# Designing a Helical Minibinder for a Greasy Groove with Charged Edges

Some protein surfaces ask one thing of a binder, but this one asks several at once. Its center is nonpolar, formed by leucines, an alanine and a glycine on the target's helices. Around that center stand lysines and an arginine, with an acidic residue close by. A binder has to cover the greasy part while placing charges where they meet opposite charges.

The target is an OST-HTH/LOTUS domain-containing protein from Actinomycetes. The binder is a 75-residue helical minibinder. Every structure and every ranking below is computed, not measured, so read each effect on binding as a prediction.

Target sequence: MGITEKPDPRRSAAELKQDTGLVTLLRSAVDATSDEDGWAPLAAVGNIILKRRPDFDARNYGYPKLSGLIEATTLFQVDRCSVGAGKPAVVYVLDDRQRTEPGLRAGQ

Starting binder sequence: PGPAEVRAALLRIMRDMEPVFRGPPAEAERRLERALERAGISARDYERVKDDVRDYMNPPQYETFDAVIARMRAR

The starting design is the first baseline. Each mutant is compared with the current baseline, and "ranks better" means that it is predicted to bind better. A mutant that does so becomes the new baseline; otherwise the baseline stays. Before reading each outcome, try to guess it.

## Helix 1 beside Asn47, helix 3 beside Leu66

The first mutant puts leucine in place of Glu18, on the binder's helix 1. Glu18 rests against the target's Asn47 and forms a salt bridge with the target's Lys51.

This mutant ranks worse, and the baseline stays. Leu18 still touches Asn47 but offers Lys51 no charge. Farther along the helix, the binder's Arg7 also loses its contact with the target's Asp57 and its hydrogen bond to the backbone of Pro64. The missing partner for Lys51 is a likely part of the cost.

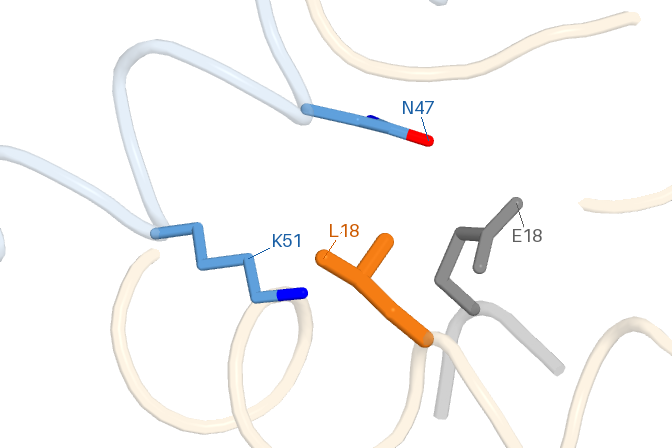
Leucine in place of Glu18, with the old side chain in gray, the new one in orange and the target's Asn47 and Lys51 in blue. The close-ups each come from a single predicted structure, whose polar contacts are dashed; the text follows the consensus of the predictions, so the two can differ.

The next mutant has methionine in place of Tyr56. This tyrosine sits on helix 3 and lies against the target's Gly46, Leu50 and Leu66, in the nonpolar center.

It ranks far worse, so the edit is dropped. The model cannot place the mutant reliably, which leaves no new contacts to interpret. Methionine is also greasy, but it lacks an aromatic ring, and that may be what this spot misses.

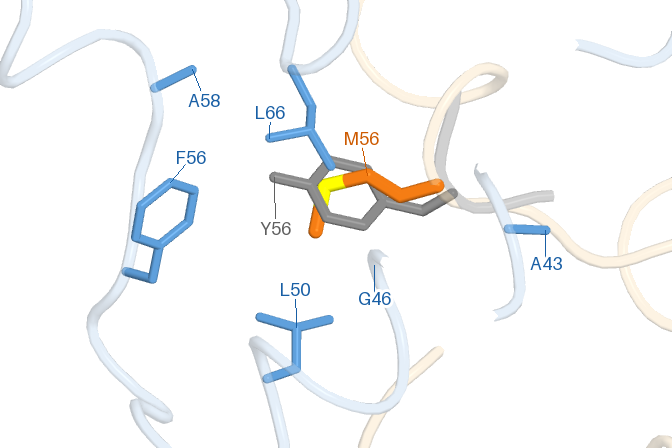
Methionine in place of Tyr56, near the target's Gly46, Leu50 and Leu66.

## Helix 4 and the loop before it

Here glutamate takes the place of Asp66 on helix 4. Asp66 has no steady contact with the target. The edit keeps the negative charge and lengthens the side chain slightly.

The mutant ranks better and becomes the new baseline. Glu66 has no steady contact with the target either, so the modelled interface does not explain the gain.

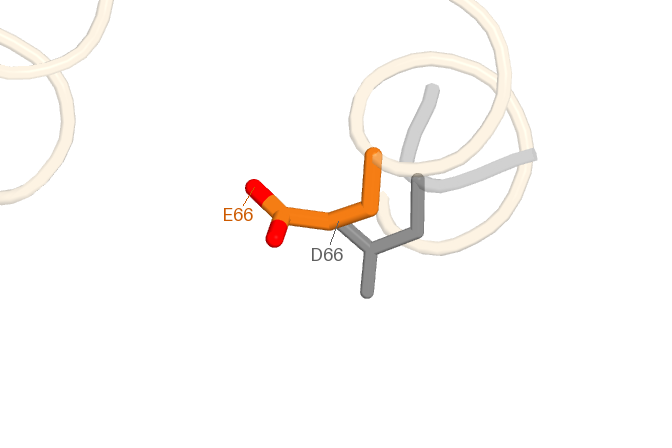
Glutamate in place of Asp66, with no target residue close enough to be drawn.

Another mutant carries arginine in place of Met57, in the loop between helices 3 and 4. Met57 makes only a slight contact with the target's Ala43.

The result ranks far worse, and Met57 stays. No trustworthy placement emerges for Arg57, so its contacts cannot be read. A large, charged side chain is probably a poor match for the small, nonpolar surface at Ala43.

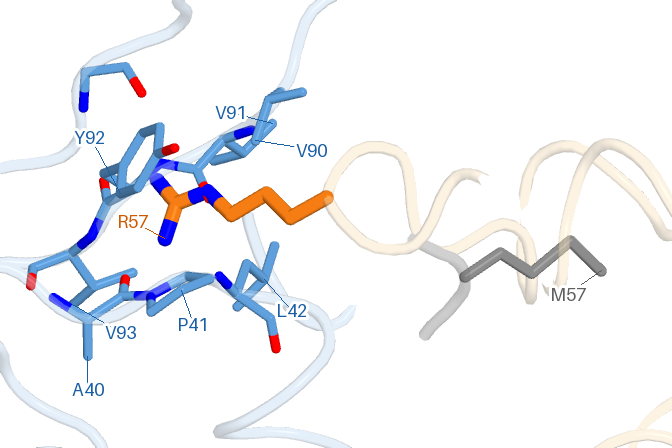
Arginine in place of Met57, laid onto the earlier design's pose, with target residues including Leu42, Val90 and Val91.

## Helix 1 along Leu50 and Lys51

Isoleucine now replaces Leu11 on helix 1, where the leucine lies against the target's Leu50. The two side chains have the same atoms, but isoleucine branches closer to the backbone.

Despite that similarity, the mutant ranks far worse and the baseline is unchanged. Its pose is too uncertain to show what Ile11 would touch. The different shape may fit less well here, though the contacts cannot confirm it.

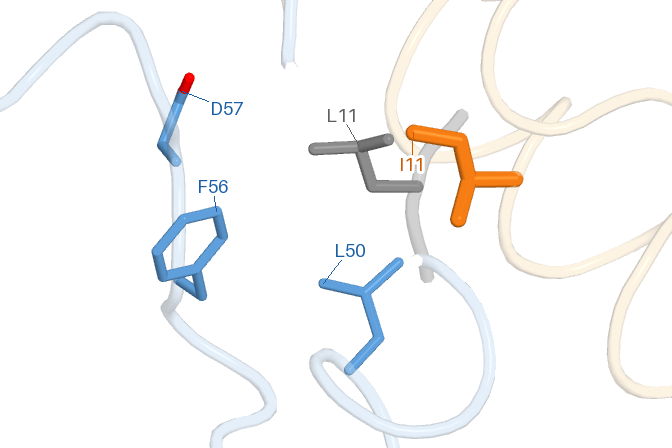
Isoleucine in place of Leu11, near the target's Leu50, Phe56 and Asp57.

Position 18 returns with glycine in place of Glu18. The baseline's glutamate still touches the target's Asn47 and pairs with Lys51.

This mutant, too, ranks worse, and Glu18 is kept. Gly18 has no steady contact with the target. Glycine and leucine differ greatly in size, yet both remove the negative charge facing Lys51, which is a plausible shared reason for their losses.

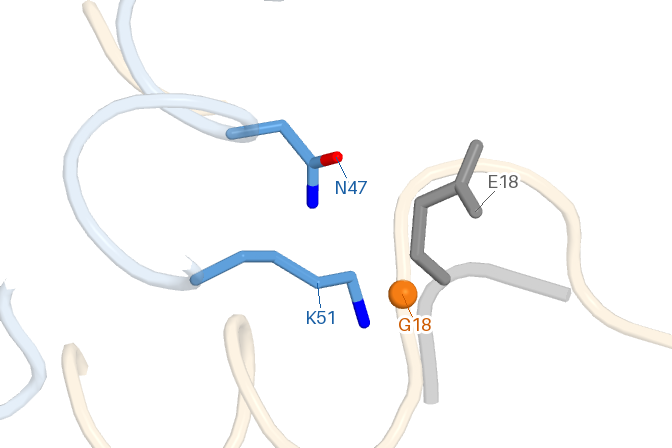
Glycine in place of Glu18, near the target's Asn47 and Lys51.

## The loop at Ala43 and the helices on either side

In the loop, leucine takes the place of Asn58, which only grazes the target's Ala43.

The mutant ranks far worse, so Asn58 remains. Leu58 does settle against Ala43, a contact that looks favorable by itself. Meanwhile, the binder's Glu18 loses its contact with Asn47. Perhaps the bulkier side chain disturbs the fit nearby, but the contacts do not account for so large a drop.

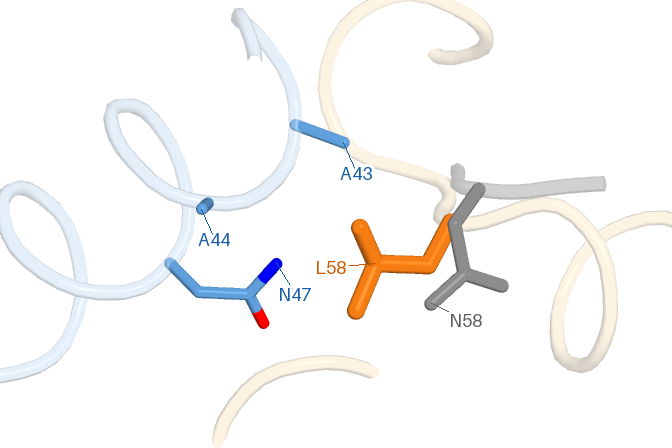
Leucine in place of Asn58, near the target's Ala43, Ala44 and Asn47.

The following mutant combines two edits: asparagine in place of Asp55 on helix 3, and alanine in place of Glu63 on helix 4. Asp55 touches the target's Leu42 and Ser67. Its side chain hydrogen-bonds to the backbone of Leu66 and Ser67 and to the side chain of Ser67, while its backbone bonds to that of Ala43. Glu63 has only a passing contact with the target's Lys87.

Together, the edits rank far worse, and neither is kept. The model gives no dependable pose. Both edits remove a negative charge near a target with several basic residues, which may matter, but this mutant cannot say which edit does the harm.

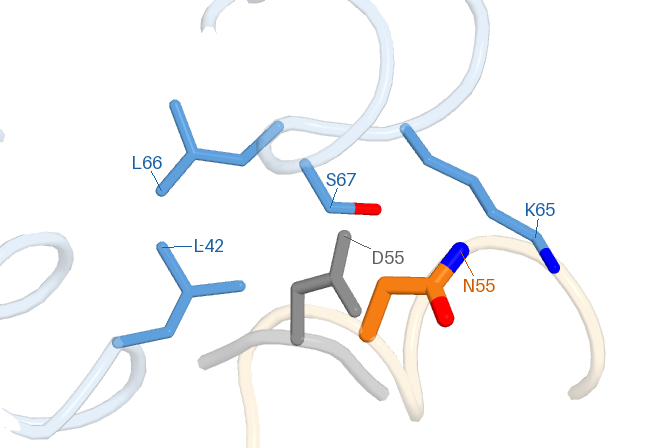
Asparagine in place of Asp55, laid onto the earlier design's pose, near the target's Leu42, Lys65, Leu66 and Ser67.

## Helix 1 between Leu50 and Asp57

Two edits arrive together again: lysine in place of Leu11 on helix 1, and valine in place of Thr64 on helix 4. Leu11 lies against the target's Leu50, whereas Thr64 has no steady contact with the target.

The pair ranks better, and both edits enter the baseline. Lys11 stays against Leu50, hydrogen-bonds to the backbone of the target's Phe56 and forms a salt bridge with Asp57. Val64 still touches nothing steadily. There is a price: Glu18 loses both its contact with Asn47 and its salt bridge with Lys51. Lysine probably suits this place because its long carbon chain can cover Leu50 while its charge answers Asp57, but the two edits' shares in the gain remain unseparated.

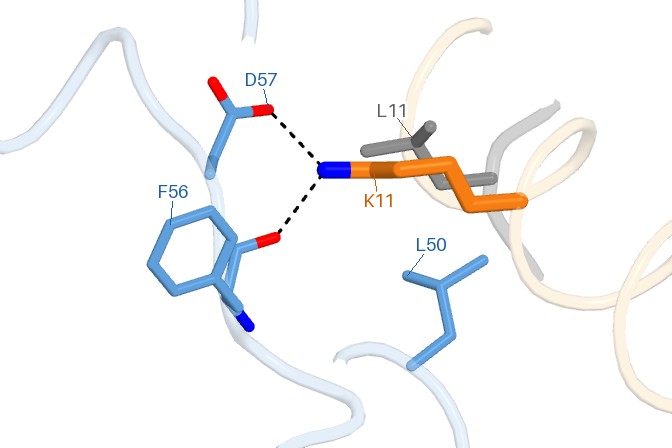
Lysine in place of Leu11, near the target's Leu50, Phe56 and Asp57.

One stretch further along helix 1, tyrosine replaces Arg15. The arginine lies against the target's Leu50 and Lys51.

The mutant ranks worse, leaving the baseline as it was. Tyr15 keeps the contact with Lys51 and gains one with Asn47, but gives up Leu50. Losing cover over that nonpolar residue may outweigh the new contact with a polar one.

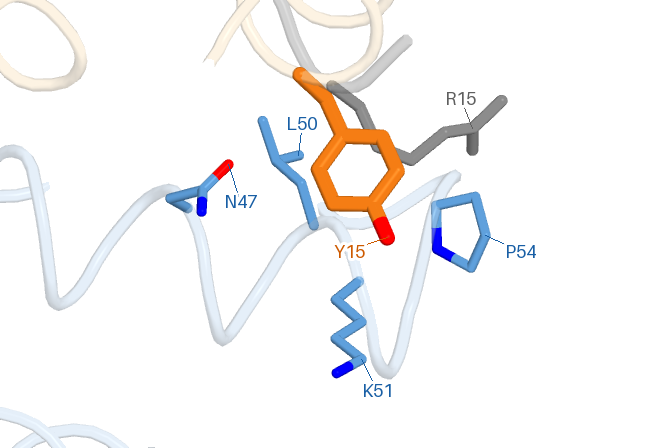
Tyrosine in place of Arg15, near the target's Asn47, Leu50, Lys51 and Pro54.

## Helix 3 among Arg59, Lys65 and Pro88

On helix 3, isoleucine takes the place of Arg54. The arginine rests against the target's Pro88, but it also brings its positive charge close to the target's Lys65.

This mutant ranks better and sets the new baseline. Ile54 keeps the contact with Pro88 and no longer places a like charge beside Lys65. Relief from that repulsion, with a nonpolar contact preserved, is the likely reason.

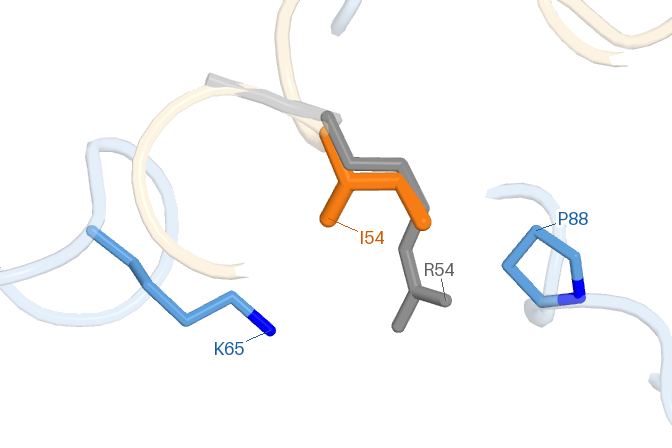
Isoleucine in place of Arg54, near the target's Lys65 and Pro88.

Arginine then replaces Asp52, also on helix 3. Asp52 forms a salt bridge with the target's Arg59.

The edit makes the design rank worse, and Asp52 stays. Arg52 now places a positive charge near Arg59, and the binder's Arg7 loses its own contact with that residue. Turning an attraction into a repulsion probably explains much of the loss.

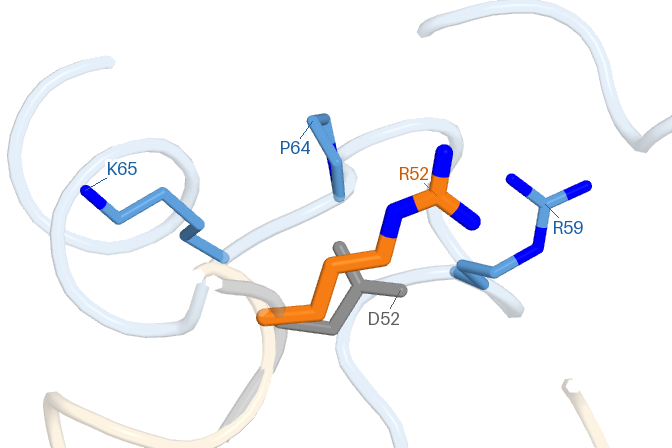
Arginine in place of Asp52, near the target's Arg59, Pro64 and Lys65.

## The start of helix 1 and the acidic side of helix 3

Near the beginning of helix 1, lysine takes the place of Ala4, which has no steady contact with the target.

The mutant ranks about level with the baseline, so the edit is not adopted. Residue 4 now forms a hydrogen bond to the target's Glu5, but through its backbone rather than the new side chain. This small gain in contact brings no clear predicted benefit.

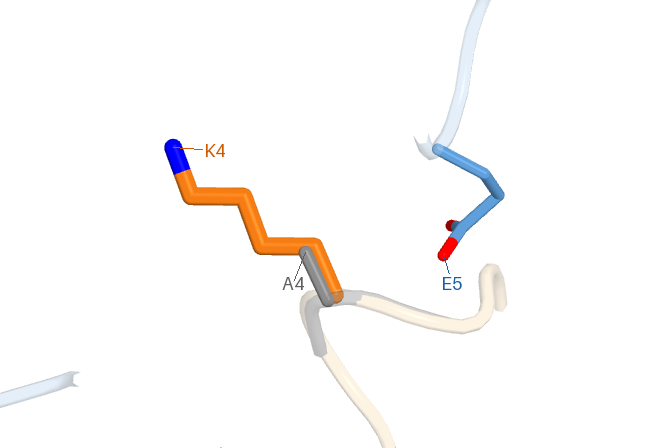
Lysine in place of Ala4, near the target's Glu5.

Asparagine in place of Asp55 now comes back as a single edit. In this baseline, Asp55 touches the target's Leu42, Lys65 and Ser67, and its side chain hydrogen-bonds to the backbone of Leu66 and Ser67 and to the side chain of Ser67.

Alone, it ranks far worse, and the aspartate is retained. Asn55 keeps the contact with Leu42 and all those hydrogen bonds, but loses its contacts with Lys65 and Ser67. The two side chains are nearly the same size, so the lost negative charge, close to Lys65, is the likeliest cause. This edit is therefore enough for a large predicted loss, although the effect of alanine at position 63 is still unknown.

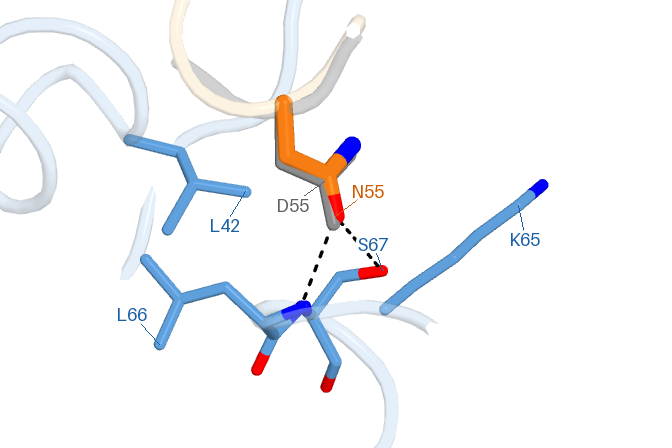
Asparagine in place of Asp55 as a single edit, near the target's Leu42, Lys65, Leu66 and Ser67.

## Pro88 and Lys87 at the far edge

Leucine next takes the place of Ile54, the residue resting against the target's Pro88.

The two designs rank about the same, and isoleucine stays. Leu54 makes the same contact with Pro88. Both side chains are nonpolar and similar in size, so either seems to serve.

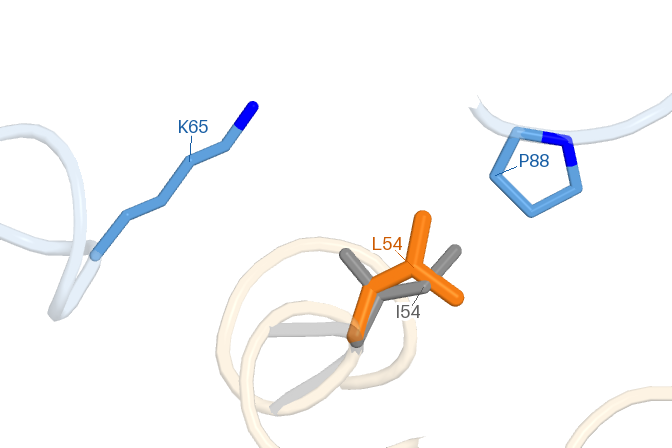
Leucine in place of Ile54, near the target's Lys65 and Pro88.

A further mutant joins serine in place of Glu18 with tryptophan in place of Glu63. Glu18 now only skims the target's Asn47, while Glu63 forms a salt bridge with the target's Lys87.

The combination ranks far worse, and the baseline holds. Ser18 has the same slight contact with Asn47. Trp63 lies against Lys87, but the salt bridge is gone. That lost charge pair may contribute, though neither edit has been isolated.

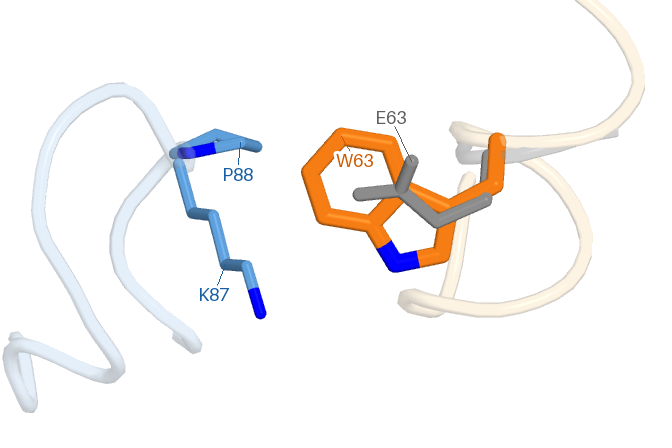
Tryptophan in place of Glu63, near the target's Lys87 and Pro88.

## The best design

The overall best is the last baseline: the starting design with Lys11, Ile54, Val64 and Glu66. It ranks far better than the start, and its interface is modelled with confidence.

Final binder sequence: PGPAEVRAALKRIMRDMEPVFRGPPAEAERRLERALERAGISARDYERVKDDVIDYMNPPQYEVFEAVIARMRAR

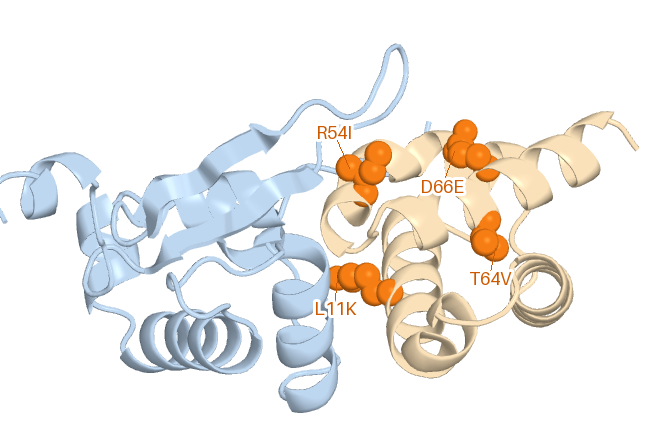
The whole final complex, with the target in pale blue, the binder in pale orange and the side chains that differ from the start as orange spheres.

## What this target wants from a binder

The predictions favor a binder that covers the nonpolar center and matches the charges around it. At position 56, they favor tyrosine against Gly46, Leu50 and Leu66; methionine is a poor substitute. At position 55, aspartate is strongly preferred beside Lys65 and Ser67, and asparagine falls short even with its hydrogen bonds intact. At position 52, an acid suits Arg59, and a basic residue should be avoided.

On helix 1, lysine at position 11 appears to serve both Leu50 and Asp57, though its gain came alongside valine at position 64. Isoleucine is disfavored there. Arginine is preferred to tyrosine at position 15. Glutamate at 18 beats leucine and glycine while it faces Lys51, but its role is less certain once Lys11 is present and that salt bridge disappears.

Position 54 favors a nonpolar side chain against Pro88, either isoleucine or leucine, rather than a positive charge near Lys65. An acid at 63 can pair with Lys87, but both replacements there were tested alongside other edits, so its importance is only suggested. In the loop, arginine at 57 and leucine at 58 are best avoided. Position 4 appears tolerant of lysine, and the benefit of glutamate at 66 remains unexplained.

The broader lesson is to judge an edit by what it gives up as well as what it gains. Here, a new contact often fails to repay a lost charge pair or a disturbed fit.